The target was CutA, a divalent-cation tolerance protein from Acidobacteriota: MKSEAIVVLTTAPNIKEGETLAQKIIKSKLAACVQVLPPMKSFYWWENDVQIDSEHLLLIKTLSVKFSELKEFIQANHSYDVPEIIALKASDVAENYLVWMKNYLSE

The starting binder was a 120-residue nanobody: QVQLQESGGGLVQPGGSLRLSCAASGSSFSIGPMGWYRQAPGKQREQVATITSGGTTFYADSVKGRFTISRDNAKNTVYLQMNSLKPEDTAVYYCNALVYDSWGGSTKSWGQGTQVTVSS

In silico complex, binder last:
């Protein structure tokens, strides 16, 4: 249970900030893999209207035991004042991938 | 309200060392990540180092290997040990912390800054 895999979602306003954050997360042993996706449109309700932003989604593959530290790390190192940080539990993970993640995160 | 107070700045010769401290005080709060930032005259404030409540650190490339961030969670205090100081390290150093309130919100709190001057 403590070592269960999660995918943490966060965003970045541009590719350079997304890649910089991804590198910081990996080097800090807070995740085994971070993917920075192509630009996407974000739609949300604000100031009585629908707002539209262009952002990059980051998919952060890590273990549930890392979430508290990862959250704080993102909050300290993100350009947004209130960054999106959402953890999704992986219901199942291929054994070889899970072993690979655990090996890196235990170093 | 949480207040952050830096101390330990001053004048030091190149190659010297200083230790900065920043204590958080106030009523009913929880402190998340803490950090040190600096601002030289005419420049934008830049990140120097950060530390999570569990001790995970990050350092700017310009200070890596020379500066060490640490914290004492019982005292809500963050430290910056600065060794091998260079004239380029001259700046006002600010600490900050992400403060969690009892309602689940968070706010960044900043200190007033402490001057570090590295000069022969």
């Amino acid at each position: 249970m403590k070592s269960e895999a999660i995918v943490v979602l966060t965003t970045a306003p541009n590719i350079k900030e997304g890649e910089t954050l991804a590198q910081k997360i990996i080097k800090s042993k807070l995740a085994a893999c971070v993917q920075v996706l192509p630009p996407m449109k974000s739609f949300y309700w604000w100031e009585n209207d629908v707002q539209i932003d262009s952002e990059h989604l980051l998919l952060i593959k890590t273990l549930s035991v890392k979430f508290s530290e990862l959250k704080e790390f993102i909050q300290a190192n993100h350009s947004y004042d209130v960054p999106e940080i959402i953890a999704l539990k992986a219901s199942d993970v291929a054994e070889n991938y899970l072993v690979w993640m655990k090996n890196y995160l235990s170093e | 309200q949480v207040q952050l107070q830096e101390s330990g700045g001053g004048l030091v010769q190149p190659g010297g060392s200083l230790r900065l401290s920043c204590a958080a005080s106030g009523s009913s709060f929880s402190i998340g990540p803490m950090g040190w930032y600096r601002q030289a005259p005419g420049k934008q404030r830049e990140q120097v180092a950060t530390i999570t409540s569990g001790g995970t650190t990050f350092y700017a490339d310009s200070v890596k290997g020379r500066f060490t961030i640490s914290r004492d969670n019982a005292k809500n205090t963050v430290y910056l040990q600065m060794n091998s100081l260079k004239p380029e390290d001259t700046a006002v150093y600010y600490c900050n912390a992400l403060v969690y309130d009892s309602w689940g919100g968070s706010t960044k709190s900043w200190g007033q800054g402490t001057q570090v001057t590295v000069s022969s």

The site centered on a CutA helix bearing acidic E69 and E72, nonpolar F73 and A76, and polar Q75 and N77. Around these lay the target's K24, K27, S28 and L30, and a loop including H78 and D81. Numbering runs sequentially along each chain, without an antibody scheme. All structures and shifts in binding were computed, not measured.

The binder relied mostly on CDR2. Its T52, T56 and G54 backbone hydrogen-bonded to target E69, and its S53 to target E72, while its T52, T56 and F58 gathered around target F73. Binder P33 and T50 rested against target A76, and framework Q47 bonded to target A76 and N77. From CDR3, L98 and Y100 met target Q75. Each trial applied changes to the best binder so far, called the incumbent.

In trial 1, with S53T and S106Y made, the binder was predicted to bind about as well as before. T53 preserved serine's hydrogen bonds to target E72 and added packing, as its extra methyl group would allow. Y106 reached target Q75 and bonded to the D81 backbone, where serine had made no steady contact. Losses elsewhere, including contacts with target A76 and F73, may have offset these gains. Neither change was kept.

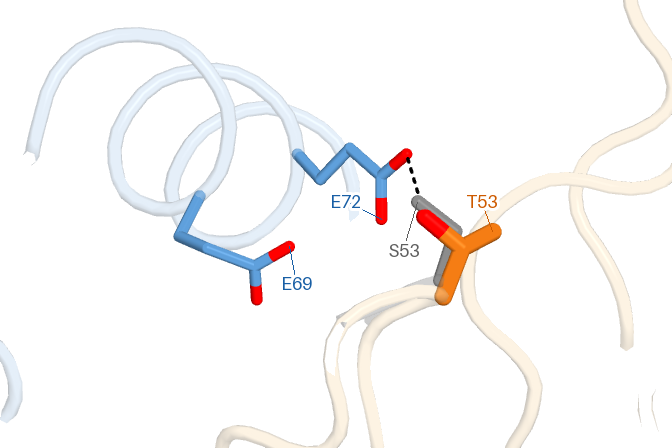
S53T is shown near target E69 and E72, with the old side chain gray, the new one orange and target residues blue. Here and below, any dashes link polar atoms that lie close in one sampled model; the description keeps to bonds found in a majority of the models.

Trial 2 paired G55P with F58W, which was predicted to be detrimental to binding. Tryptophan lay against target K24 and F73 as phenylalanine had, and proline, like glycine, only grazed target E69. Binder T50 and T56 lost their packing on target A76 and F73, respectively, but that had also happened in trial 1, so the contacts offered no clear explanation. The starting design remained the incumbent.

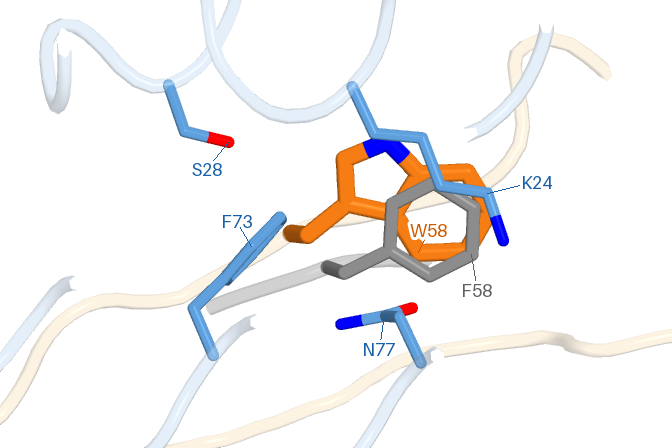
F58W is shown among target K24, S28, F73 and N77.

Judged against the incumbent, the P33R and F58I variant of trial 3 had a far looser predicted hold, and it could not be placed reliably on the target. The compact proline in CDR1 had sat against target E72 and A76, where arginine may have been too long despite a charge suited to glutamate. Isoleucine also removed the flat ring beside target F73.

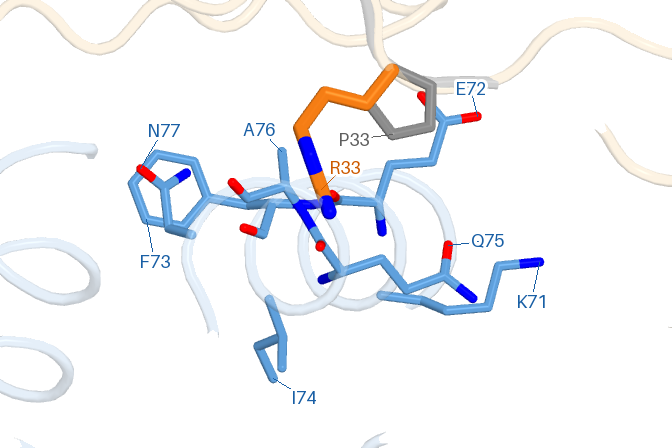
P33R is laid onto the incumbent's pose, beside target residues K71 through N77.

The G32N and F58L variant of trial 4 was expected to lose much of the incumbent's affinity. No dependable bound structure emerged. G32 had only brushed target E72, but glycine can allow backbone shapes that other residues resist. Leucine, although hydrophobic, may have been a poor substitute for an aromatic face against target K24 and F73.

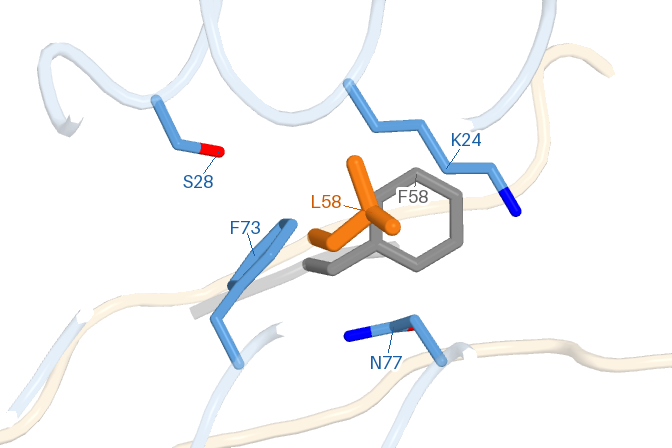
F58L appears with target K24, S28, F73 and N77.

Given G54H and G55Y in trial 5, predicted binding dropped sharply, leaving the binder's position uncertain. The G54 backbone had hydrogen-bonded to target E69, with G55 at the edge of the interface. Adjacent glycines often permit a tight turn, and replacing them with rings may have distorted this part of CDR2.

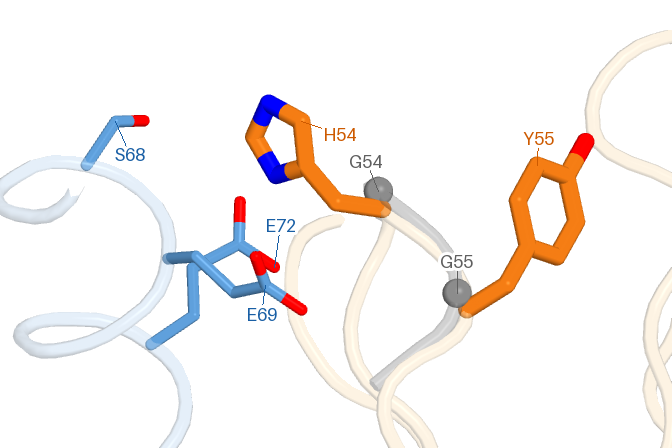
G54H and G55Y are drawn with target S68, E69 and E72.

With T52Y and S53N made in trial 6, the binder was expected to bind far worse. The original small hydroxyl residues had hydrogen-bonded to target E69 and E72, respectively. The new contacts could not be established, but tyrosine would carry its hydroxyl much farther out than threonine, and asparagine would need a different bonding geometry from serine.

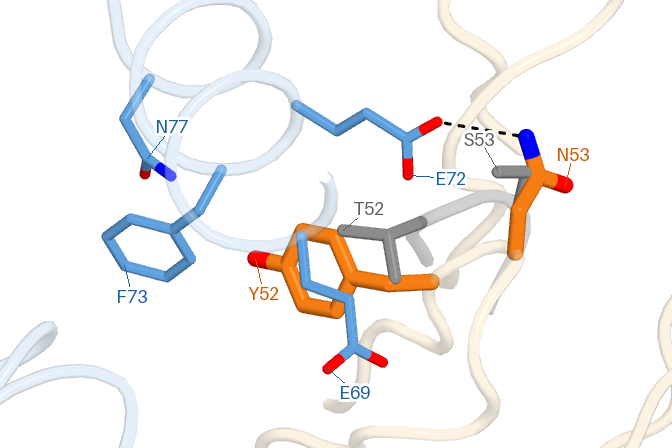
T52Y and S53N appear beside target E69, E72, F73 and N77.

Trial 7 combined T52N and F58T, which were predicted to be strongly detrimental and gave no trustworthy complex. T52 had both bonded to target E69 and nestled against E72 and F73. Asparagine could donate a hydrogen bond but lacked threonine's methyl group, while T58 offered much less surface than phenylalanine. Together they may have left target F73 poorly covered.

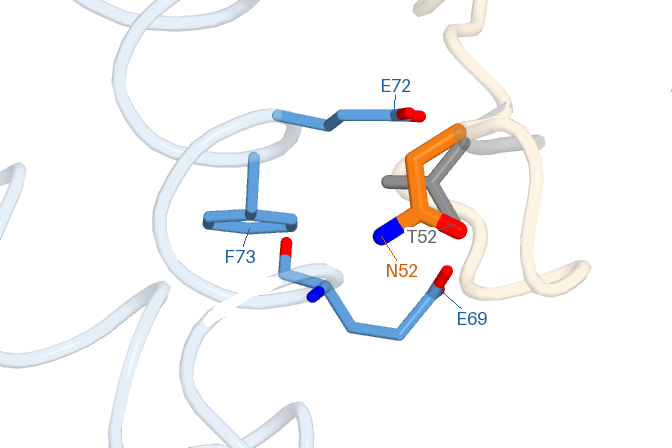
T52N is overlaid on the incumbent's pose, with target E69, E72 and F73.

In trial 8, the T52N and F58M variant's computed hold was far looser than the incumbent's, again with no reliable placement. A longer, flexible hydrophobic side chain in place of the ring facing target K24 and F73 did not rescue the design. Because this trial and the previous one shared T52N, the fault could have lain there, in the missing ring, or in both.

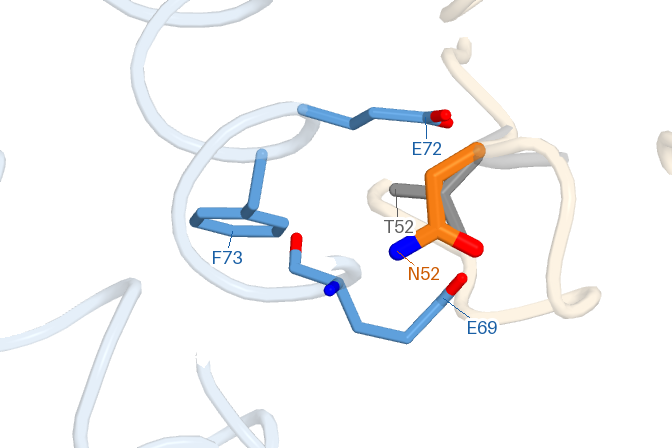
Target E69, E72 and F73 are drawn around T52N, with this variant set onto the incumbent's pose.

The G32D and T50D variant of trial 9 was predicted to suffer a large loss of affinity, and its binding arrangement was unresolved. T50 had touched the methyl group of target A76, a poor partner for a carboxylate, and G32 had been near target E72. Burial of one new charge and repulsion of the other were plausible costs.

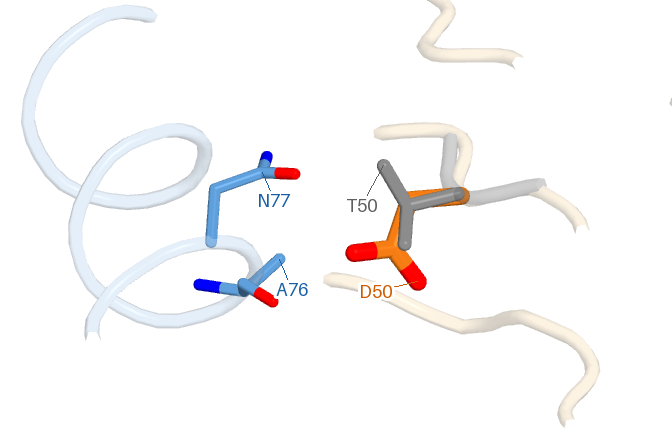
T50D is superimposed on the incumbent's pose, near target A76 and N77.

Modelled binding fell steeply in trial 10, given S53R and G54T. Arginine might seem a natural partner for target E72, but serine had already engaged that residue through backbone and side chain. With no credible complex to inspect, one could only infer that the long arginine or the branched threonine disturbed the loop's close approach to target E69 and E72.

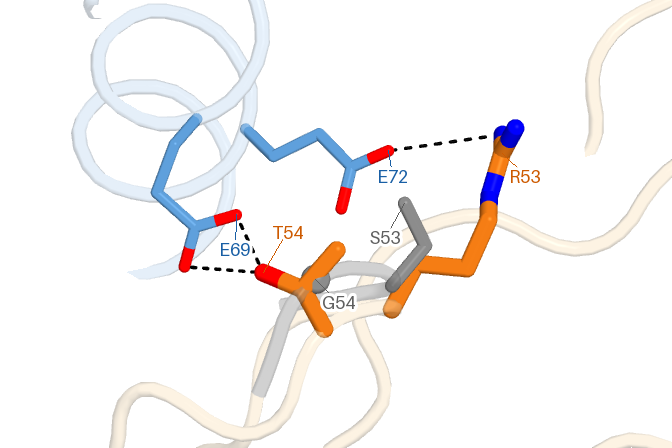
S53R and G54T are shown with target E69 and E72.

When T56E and K108R were made in trial 11, the binder was predicted to bind far worse, without a well-defined position. T56 had bonded to target E69 and leaned on L30 and F73, so glutamate probably set one acid against another. The CDR3 change preserved the charge of a residue that had only skimmed target Q75, making it the less obvious suspect.

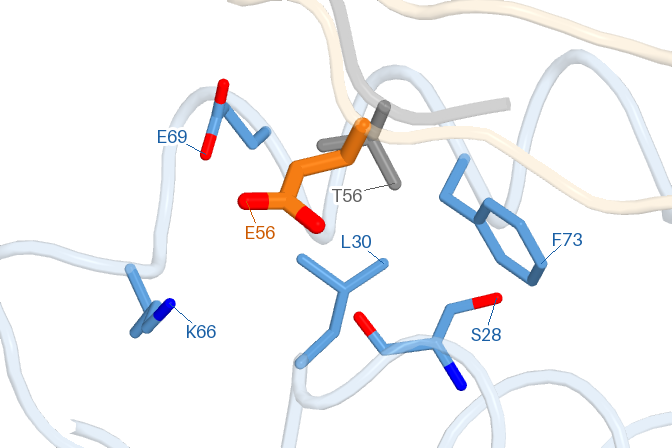
T56E appears among target S28, L30, K66, E69 and F73.

T52S and K108I, in trial 12, were computed to be highly detrimental, and no convincing bound structure was found. Serine retained a hydroxyl for target E69 but gave up a methyl group that may have supported packing on E72 and F73. Isoleucine removed a positive charge at the interface's rim. Either could have mattered, and the starting design was still the incumbent.

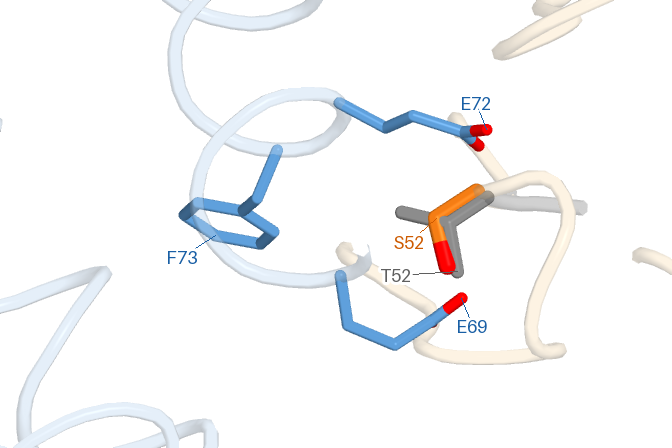
T52S is laid onto the incumbent's pose beside target E69, E72 and F73.

Judged against the incumbent, the P33A and F58Y variant of trial 13 had a firmer predicted hold. Unlike proline, alanine has a backbone NH, and A33 formed a backbone hydrogen bond to target E72 while giving up contact with A76. Y58 preserved the aromatic packing on target K24 and F73. In the binder's framework, D61 gained a salt bridge to target K27, and Q47 traded its bond to target A76 for one to K24. Binder L98 picked up packing on target E72 as binder T52 lost it, and binder T50 left target A76. The new polar contacts may explain the gain, though neither change was tested alone. Both were carried forward in the new incumbent.

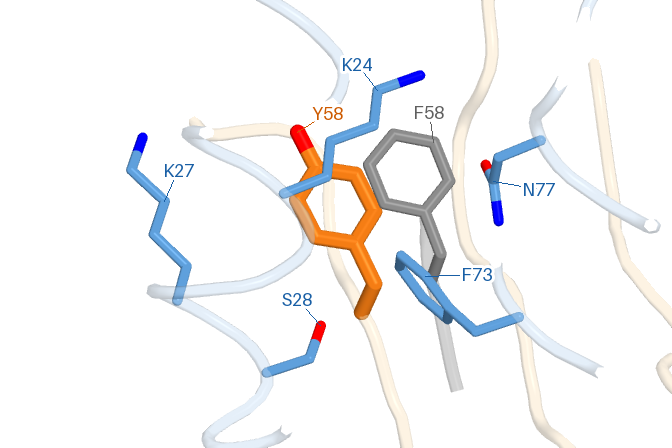
F58Y is shown with target K24, K27, S28, F73 and N77.

The S53Y and L98Y variant of trial 14 was expected to lose a great deal of affinity. Y53 kept the backbone bond to target E72 but lost serine's side-chain bond. Y98 stayed against target Q75 and reached the D81 backbone, yet no longer touched E72. The salt bridge to target K27 and binder K108's contacts with target A76 also disappeared. Gains elsewhere, including a bond from binder Y37 to target A76, apparently could not compensate.

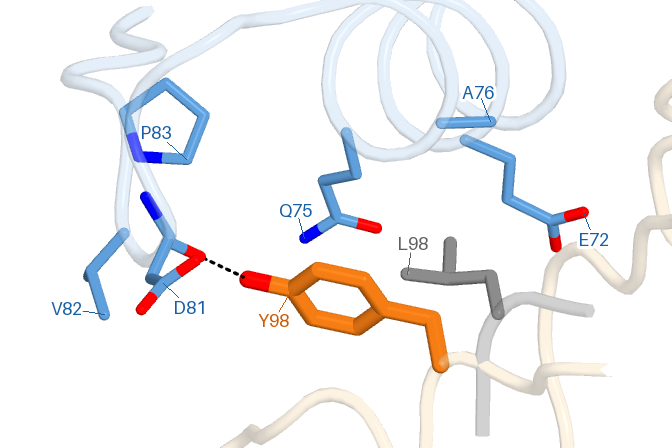
L98Y is drawn with target E72, Q75, A76, D81, V82 and P83.

Given A33S and G54F in trial 15, predicted binding dropped. S33 added a side-chain hydrogen bond to target E72, and F54 spread over target S68, E69 and E72, but glycine's backbone bond to E69 was gone. Binder T52 and Y58 also lost contact with target F73, and binder T56 with target L30. The added ring may have levered CDR2 away from that hydrophobic patch, and the incumbent stood.

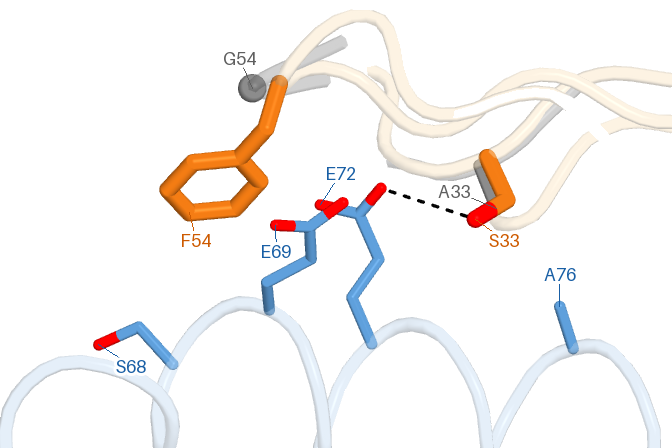
A33S and G54F appear with target S68, E69, E72 and A76.

With G32E and L98E made in trial 16, the binder was predicted to bind far worse and could not be positioned with confidence. L98 had lain against target E72 and Q75, and position 32 had been close to E72 in the starting complex. As in trial 9, added acids were probably unwelcome beside an already acidic helix.

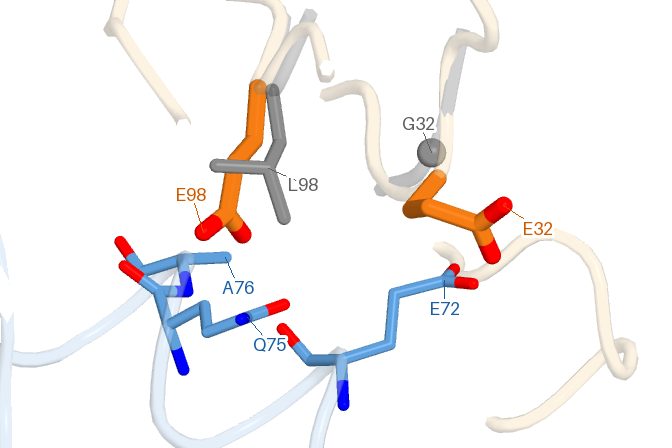
L98E and G32E are overlaid on the incumbent's pose, near target E72, Q75 and A76.

Trial 17 paired T56A with S106Y, which was predicted to be beneficial relative to the incumbent. A56 gave up threonine's hydrogen bond to target E69 but still touched L30. Where S106 had scarcely reached the target, tyrosine lay against Q75 and bonded to the D81 backbone. Binder T50 gained packing on target F73, and binder K108 shifted a hydrogen bond from the backbone of target A76 to that of Q75. Y106 had made the same contacts in trial 1 without a net gain, so the benefit may have come from T56A or depended on the surrounding changes. This variant became the incumbent.

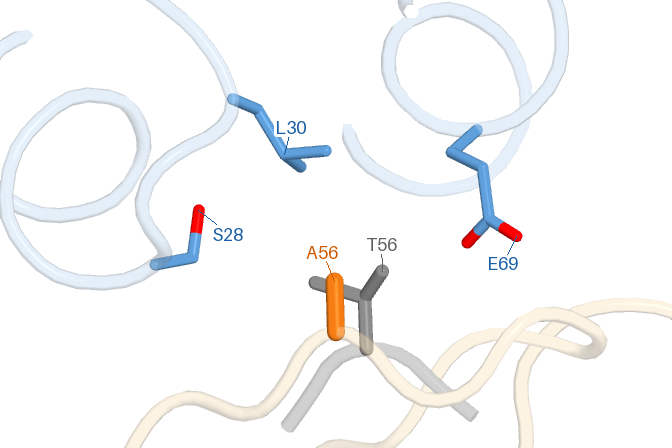
T56A is shown beside target S28, L30 and E69.

In trial 18, the T52S and Y106G variant's modelled hold was far looser than the incumbent's, with no dependable placement. Glycine removed the side chain that had reached target Q75 and D81, and serine trimmed the threonine lying against target F73. T52S had now appeared in two large setbacks, which suggested a role for its missing methyl group without isolating it. The changes were discarded.

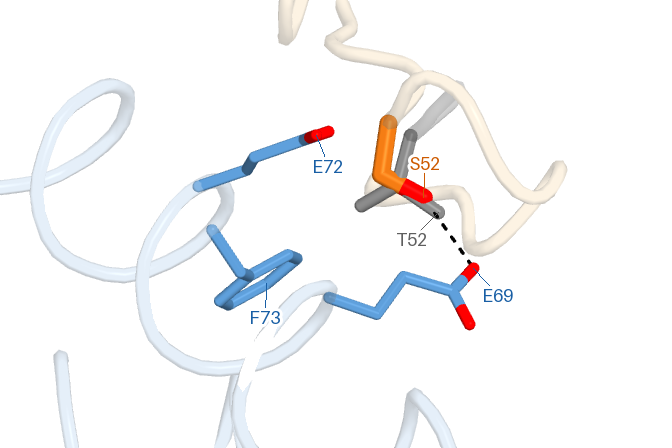
T52S appears with target E69, E72 and F73.

The best design overall came from trial 17 and carried P33A, T56A, F58Y and S106Y: QVQLQESGGGLVQPGGSLRLSCAASGSSFSIGAMGWYRQAPGKQREQVATITSGGATYYADSVKGRFTISRDNAKNTVYLQMNSLKPEDTAVYYCNALVYDSWGGYTKSWGQGTQVTVSS

It was predicted to bind far better than the starting nanobody, although confidence in its modelled interface was only moderate.

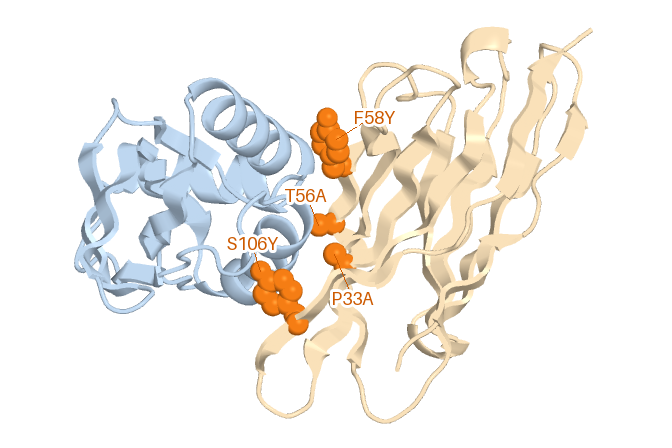
The whole final complex is shown with the target pale blue, the binder pale orange and side chains that differ from the start as orange spheres.

Against this target, the predictions favored a binder that met the acidic E69 and E72 with small hydroxyls and backbone hydrogen bonds, supplied by the binder's A33, T52, S53 and G54. Target F73 was covered by binder T50, T52 and an aromatic ring at 58, with tyrosine in the best design, while alanine at 56 sufficed against target L30. Framework Q47 provided a polar partner for target K24 and N77, and framework D61 placed an acid opposite target K27. In CDR3, the favored arrangement set L98, Y100 and Y106 around target Q75, with binder Y106 and K108 long enough to bond to the target's backbone.

The predictions disfavored variants with bulky residues at binder positions 52 through 55, any tested replacement of T52, a nonaromatic residue at 58, arginine at 33, or acids at 32, 50, 56 and 98. Because the changes came in pairs, each preference remained an inference. Together they pointed toward a compact, uncharged CDR2 held close to the target helix, with aromatic side chains on the flanks.